A largely helical surface that mixes exposed carboxylates and arginines with leucine, methionine and aromatic side chains asks a binder to cover nonpolar patches without leaving the nearby charges unpaired. That was the problem at this site on an HTH dtxR-type domain-containing protein from the Asgard group, and the binder was a nanobody. All structures and binding changes described here were predicted by computation, and none was observed in an experiment.

Target sequence, possibly a single domain of the protein: MEMTKALEDYLKTIYTIETERGSVGVSDIAETMNVKAPSVTTALQRLRKLGLVDYQPYQEVHLTEKGFRVASKIQERFQVLYDFLLLLGIGDEIANLDACEIEHVAHRETIACLTEFLKFMREGPRMPKWLSCFKEFQESGKFPEQCSGL

Starting nanobody: EVQLQASGGGLVQAGGSLRLSCAASGRNIELYATAWFRQAPGKEREFVTAIGGFSDRTSYTDSVKGRFTISRDNAKNTVYLEMNSLKPEDTAVYYCATVFGSRIRFSSNPRVFDYWGQGTQVTVSS

Co-folded model of the target and the binder:
Amino acid sequence: MEMTKALEDYLKTIYTIETERGSVGVSDIAETMNVKAPSVTTALQRLRKLGLVDYQPYQEVHLTEKGFRVASKIQERFQVLYDFLLLLGIGDEIANLDACEIEHVAHRETIACLTEFLKFMREGPRMPKWLSCFKEFQESGKFPEQCSGL
Amino acid sequence: EVQLQASGGGLVQAGGSLRLSCAASGRNIELYATAWFRQAPGKEREFVTAIGGFSDRTSYTDSVKGRFTISRDNAKNTVYLEMNSLKPEDTAVYYCATVFGSRIRFSSNPRVFDYWGQGTQVTVSS
């Protein structure tokens, strides 16, 4: 069974609250998403049938291992943009705000290319030195001599 | 693949200090978020602190703020945890873990981390 966009939004919200606070209630989700509790409980029942959450009436909501993996993938668009902006030297507050805005307007192809660029940075043998050199260039406006040959 | 070696644990009196090390091999730890978790006997593993990849942004659980400091030495490829004003309730096995990227927003969830070190025991006597 494939996820609807609405269920994806609920799952992302549960992921965020669980990772920030350790526990998730129906009221927390309703407040965060600006919806009424019956809508939340309906979504939770559907997510439970998909095996993505553990939920019983009057109990806290928890992500299953499958639910955590799916939520992590859904959150990845934001994470790619955020990591990229931090890599460029943008501070946390601005990076968070701009990643949110760019996520809304970016085409899938743009996110895919940025994802591959970050993978290249992660796996490339010269990437740590490249990053150090880039930061020196940003500070001085000149290409550092120790970085020639990259 | 990242391999992590946690060390620096030991026995210390309450009010004392200790520095833990998480030495990495395989990849440059500057690109990875690194977190410390701890587990006391009979309790679940809990988040202590983290430092993000790409930046020096840090996060701390409330009970250690002002007492613990996380830092990274890129030259030694090592993350440190400076623990001051230690209390008996800080007694636990301390684990370090890493994941690629900044990840600081989600660093309190152990399921986020791909690579884990072996633990080092910290014991604080009253």

Residues are numbered sequentially along each chain, without an antibody numbering scheme. Each variant was made from the parent, the best design up to that point.

## Variant 1: L31V and Y32R

In CDR1, L31V with Y32R was predicted to destabilize the complex. The parent's Leu31 only grazed target Met121 and Leu131, and its Tyr32 lay at the edge of target Arg122. The variant could not be placed reliably, so repulsion between the new arginine and Arg122 is only a possible cause.

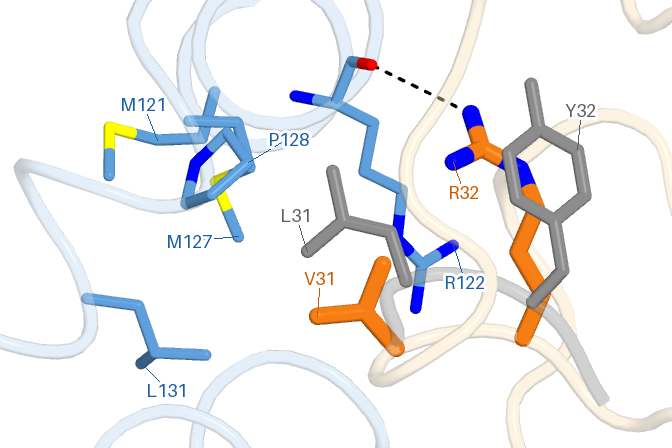
L31V and Y32R, with old side chains in gray and new ones in orange, near target Met121, Arg122 and Leu131 in blue. Each close-up shows one of several predicted models, with close polar atoms joined by dashes; the discussion ignores those that don't recur across predictions.

## Variant 2: F106Y and S108A

The CDR3 mutations F106Y and S108A were computed to be roughly neutral and were not kept. Binder Phe106 had rested against target Tyr15, Thr19 and Gln75, while binder Ser108 hydrogen-bonded to the Thr19 backbone. Without a dependable structure, it was unclear whether both changes were harmless or one offset the other.

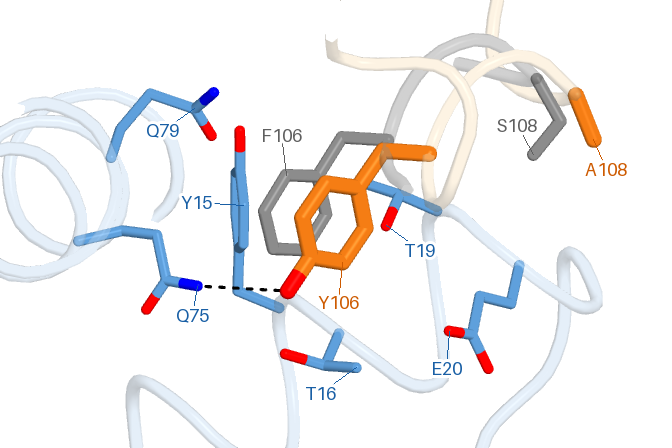
F106Y and S108A beside target Tyr15, Thr19 and Gln75.

## Variant 3: F106H and V112L

The predicted effect of F106H with V112L was negative. Histidine put a smaller, more polar ring at a packing position, and leucine enlarged the side chain that had met target Phe68. Either could have spoiled the fit, but the new arrangement was uncertain.

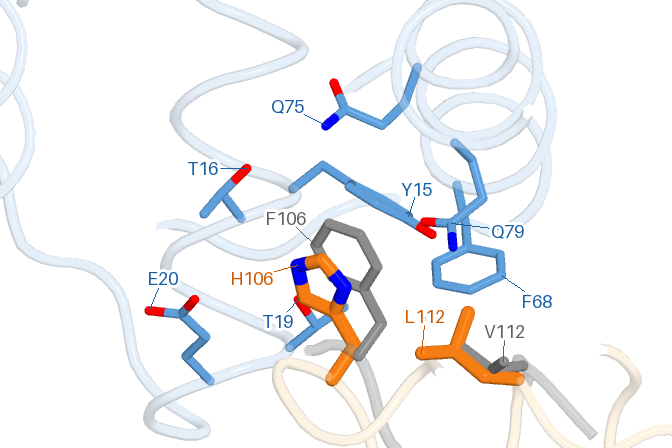
F106H and V112L with target Tyr15, Thr19 and Phe68.

## Variant 4: L31G and R111F

Combining L31G with R111F was computed to be unfavorable. In CDR3, Arg111 had formed salt bridges with target Glu18 and Glu65, hydrogen-bonded to the Leu63 backbone and lain against Phe68. No trustworthy pose emerged, but phenylalanine cannot supply those polar bonds, and glycine may also have loosened CDR1.

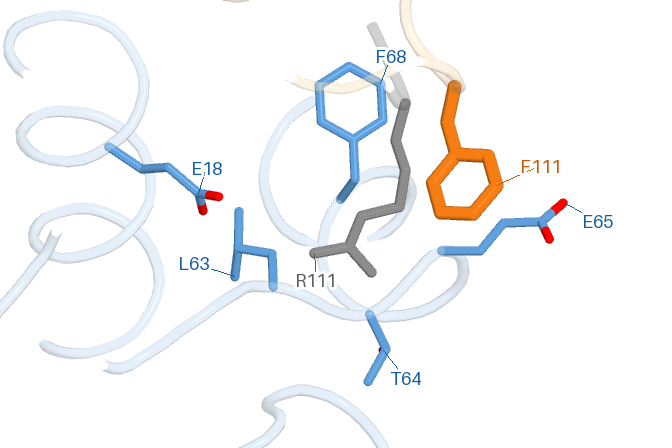
R111F among target Glu18, Leu63, Glu65 and Phe68.

## Variant 5: R105S and F106W

R105S and F106W together were predicted to destabilize the complex. Binder Arg105 had paired with target Glu20 and hydrogen-bonded to Asn96. Serine lacks that charge and reach, and tryptophan may have been too bulky, although the variant's geometry was too uncertain to confirm either idea.

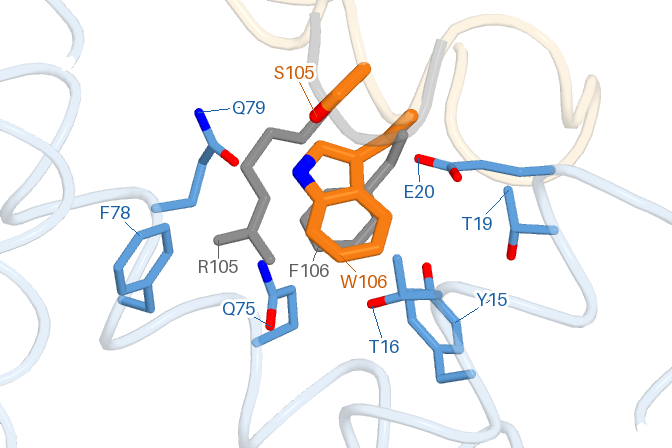
R105S and F106W near target Tyr15, Thr19 and Glu20.

## Variant 6: F54G and S102I

For F54G with S102I, the predicted effect was negative. Phe54 in CDR2 had covered target Asp83 and Leu87, while Ser102 in CDR3 touched target Tyr82 and made a backbone hydrogen bond to Asp83. The new contacts were unresolved, leaving lost ring packing and crowding by isoleucine as plausible causes.

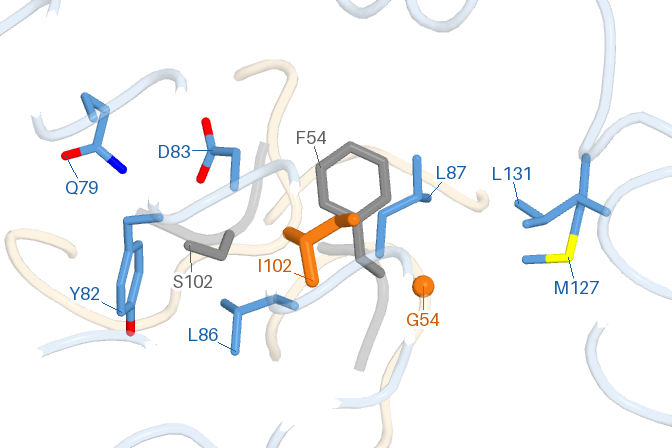
F54G and S102I with target Tyr82, Asp83 and Leu87.

## Variant 7: L31T and S102F

The pair L31T and S102F was computed to be unfavorable. It could not be modelled with confidence. As with isoleucine, a large side chain at binder position 102 may have fitted poorly beside target Tyr82 and Asp83, but the loss of binder Leu31 could equally have been responsible.

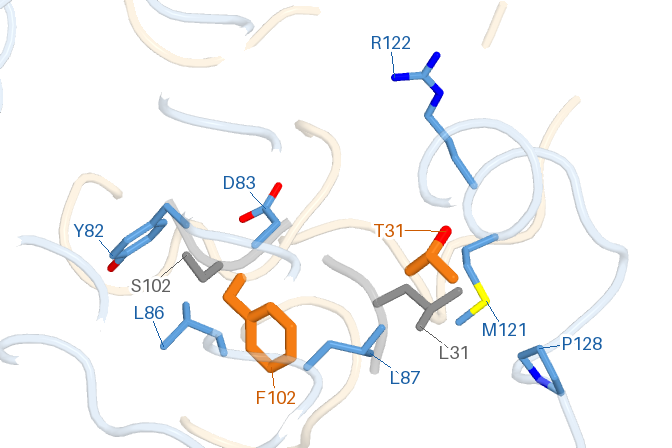
L31T and S102F near target Tyr82, Asp83 and Met121.

## Variant 8: Y32W and S108R

Y32W with S108R was predicted to stabilize the complex, and this variant became the parent. Binder Trp32 packed against target Arg122, which tyrosine had scarcely reached, and a broad indole ring generally suits an arginine neighbor. At binder position 108, arginine exchanged a hydrogen bond to the target's Thr19 backbone for one to the Glu20 backbone, and lay along Arg21.

Elsewhere, binder Asn28 gained a main-chain hydrogen bond with target Pro125, and binder Glu30 met target Met127. Neither mutation was tested alone.

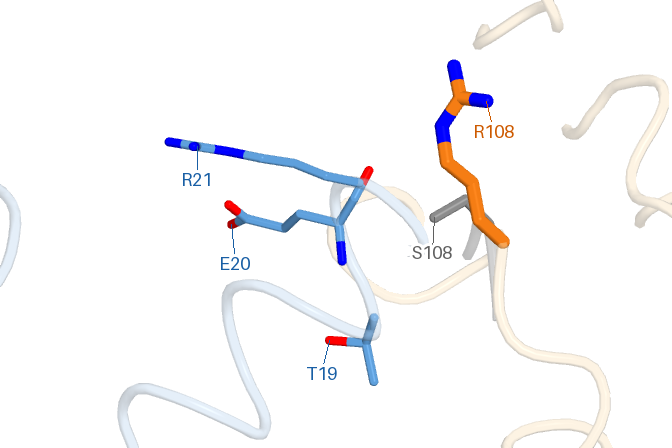
S108R beside target Thr19, Glu20 and Arg21.

## Variant 9: F54N and R111T

F54N with R111T was computed to be strongly unfavorable. The parent's Phe54 covered target Asp83, Leu86 and Leu87, and its Arg111 still bridged target Glu18 and Glu65. Short, neutral, polar side chains probably replaced neither role, though no reliable structure was available to show it.

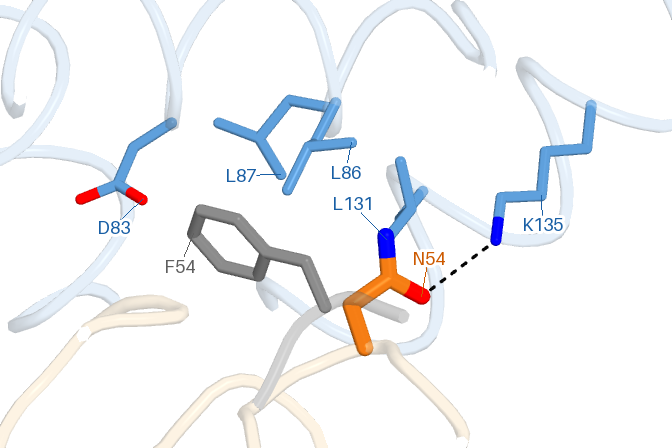
F54N with target Asp83, Leu86 and Leu87.

## Variant 10: R27Y and F54L

R27Y and F54L had a negative predicted effect. In CDR1, Arg27 had contacted target Glu123 and hydrogen-bonded to the Arg122 backbone despite their like charges, whereas tyrosine merely brushed target Gly124 and Pro125. Binder Leu54 kept the phenylalanine's partners.

The binder also lost the Asn28 bond to target Pro125, Phe106 packing against target Thr19 and the Arg111 salt bridge to target Glu65. A weaker CDR1 attachment is a reasonable inference, but it does not clear F54L.

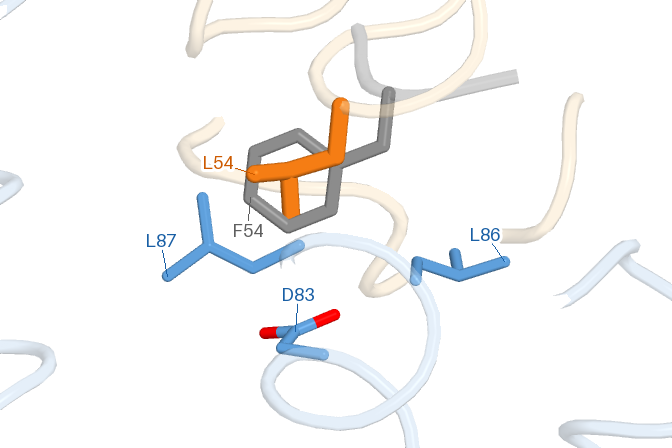
F54L beside target Asp83, Leu86 and Leu87.

## Variant 11: L31P and D114G

L31P plus D114G was predicted to destabilize the complex greatly. In this parent, Leu31 sat against target Leu87 and Leu131, and Asp114 in CDR3 formed a salt bridge with target Arg122. The variant's placement was doubtful, but glycine removed that charge and proline may have distorted CDR1.

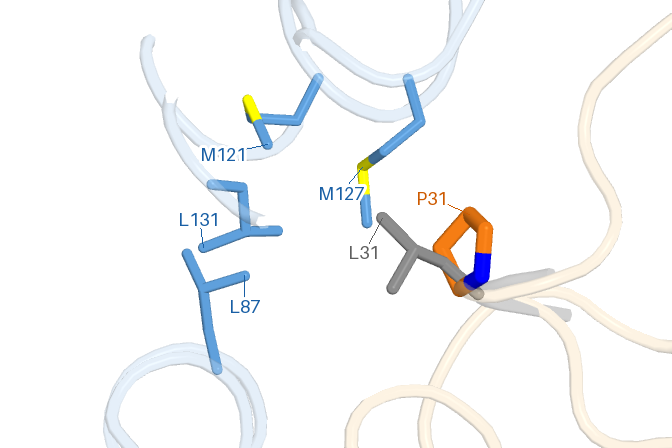
L31P among target Leu87, Met121, Met127 and Leu131.

## Variant 12: R108A and N109S

The predicted effect of R108A with N109S was positive, and both were carried forward. Binder Ala108 gave up the bond to the target's Glu20 backbone but packed against Glu20 and Arg21. Both it and binder Ser107 now made main-chain hydrogen bonds with target Thr19. Binder Ser109 preserved the asparagine's bond to target Glu18 and contact with Thr19, and added packing against Glu18.

Smaller side chains may have let CDR3 settle closer to the target's backbone. Binder Phe106 also traded target Thr16 for Tyr82, and the gain came despite binder Arg111 losing its salt bridge to target Glu65.

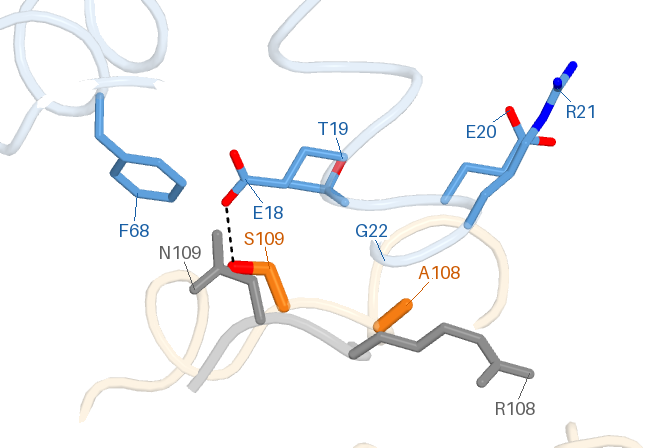
R108A and N109S along target Glu18, Thr19, Glu20 and Arg21.

## Variant 13: F106Y and S107V

F106Y with S107V was computed to be strongly favorable, giving a new parent. Binder Tyr106 retained the ring's contacts with target Glu20, Phe78 and Tyr82, reached Thr16 and hydrogen-bonded to Asn96. Binder Val107 kept the main-chain bond to target Thr19. Meanwhile, binder Phe54 moved from target Asp83, Leu86 and Leu87 to Met127, Leu131 and Lys135.

F106Y had been part of a neutral pair in variant 2, when the parent's ring faced different neighbors. Its hydroxyl may have become useful only after that shift, but valine or the relocated Phe54 could also account for the gain.

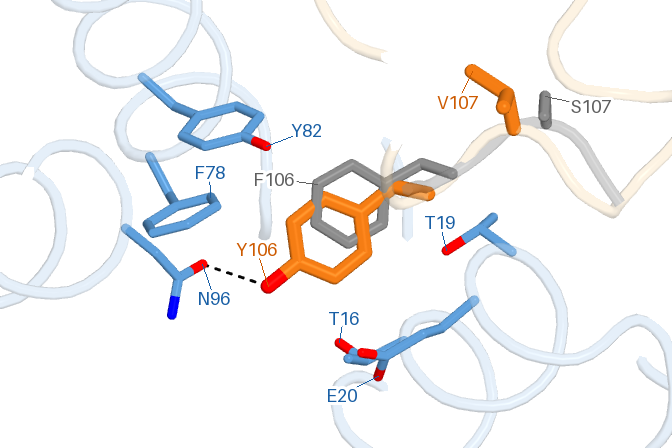
F106Y and S107V with target Thr19, Phe78, Tyr82 and Asn96.

## Variant 14: L31F and R57W

For L31F with R57W, the predicted effect was strongly negative. Binder Phe31 kept leucine's contacts with target Met127 and Leu131 but exchanged Pro128 for Met121. In CDR2, Arg57 had skimmed target Leu86 and Gly89 through Asp92, whereas tryptophan pressed against Asp92. Binder Phe54 returned to its earlier patch. Crowding in CDR1 or the loss of a positive charge near Asp92 may have contributed.

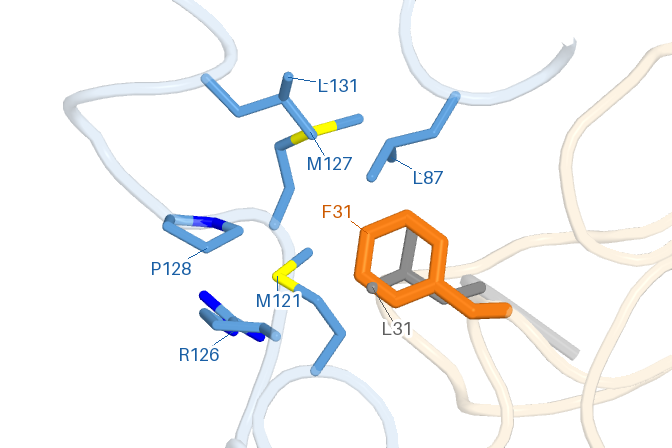
L31F among target Met121, Met127, Pro128 and Leu131.

## Variant 15: R103S and S109N

R103S and S109N were predicted to destabilize the complex markedly. In CDR3, Ser103 still touched target Tyr82 and gained hydrogen bonds to it and Asp92, but arginine's salt bridge to target Asp83 was gone. Binder Asn109 made the same contacts as serine.

The lost charge pair is a likely contributor, though other contacts moved too. Binder Phe54 left target Met127 and Leu131 for Leu87, and binder Arg111 regained target Glu65 without rescuing the variant.

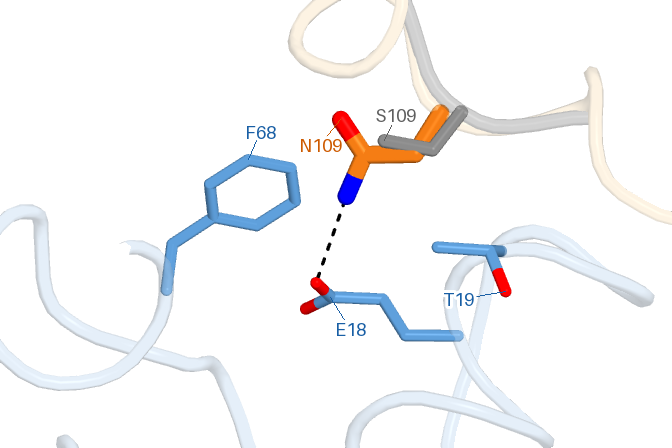
S109N beside target Glu18, Thr19 and Phe68.

## Variant 16: R103E and D114N

R103E with D114N was computed to be highly unfavorable. The salt bridges to target Asp83 and Arg122 both disappeared: binder Glu103 hardly reached target Gln79, Tyr82 and Asp83, and binder Asn114 found no lasting partner. Binder Phe54 again fell back to its earlier patch. Poorer charge matching probably explains much of the loss.

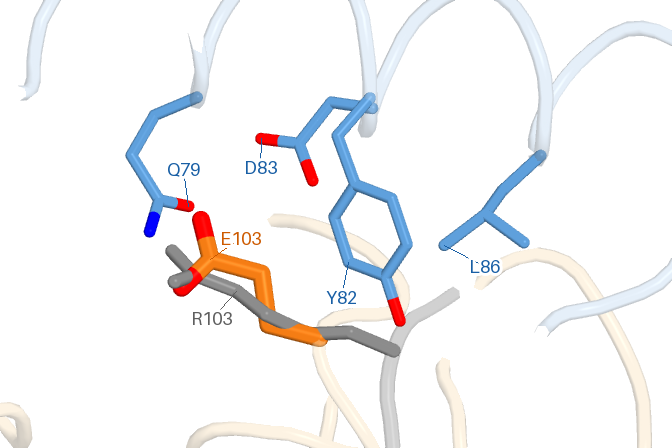
R103E near target Gln79, Tyr82 and Asp83.

## The resulting design

Variant 13 was the best overall, with far better predicted binding than the start. It carried Y32W, F106Y, S107V, S108A and N109S.

Final sequence: EVQLQASGGGLVQAGGSLRLSCAASGRNIELWATAWFRQAPGKEREFVTAIGGFSDRTSYTDSVKGRFTISRDNAKNTVYLEMNSLKPEDTAVYYCATVFGSRIRYVASPRVFDYWGQGTQVTVSS

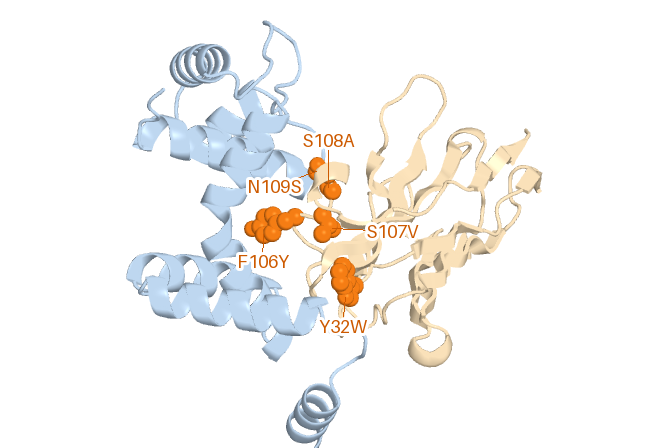
The whole final complex, with the target in pale blue, the binder in pale orange and side chains that differ from the start as orange spheres.

Because mutations came in pairs, preferences at single positions remain inferences. In CDR3, the predictions favored tyrosine at 106, packed against target Phe78 and Tyr82 and bonded to Asn96, followed by valine at 107 and small residues at 108 and 109 along target Glu18 to Arg21. They also favored matched charges: binder Arg103 with target Asp83, Arg105 with target Glu20 and Asp92, Arg111 with target Glu18, and Asp114 with target Arg122.

In the other loops, they favored binder Arg27 and Trp32 at target Arg122, and binder Leu31 and Phe54 on the nonpolar patch around target Met127 and Leu131. They argued against removing the paired charges, putting bulk at binder position 102, or replacing Leu31 or Phe54, since every variant that did so was predicted to bind less well.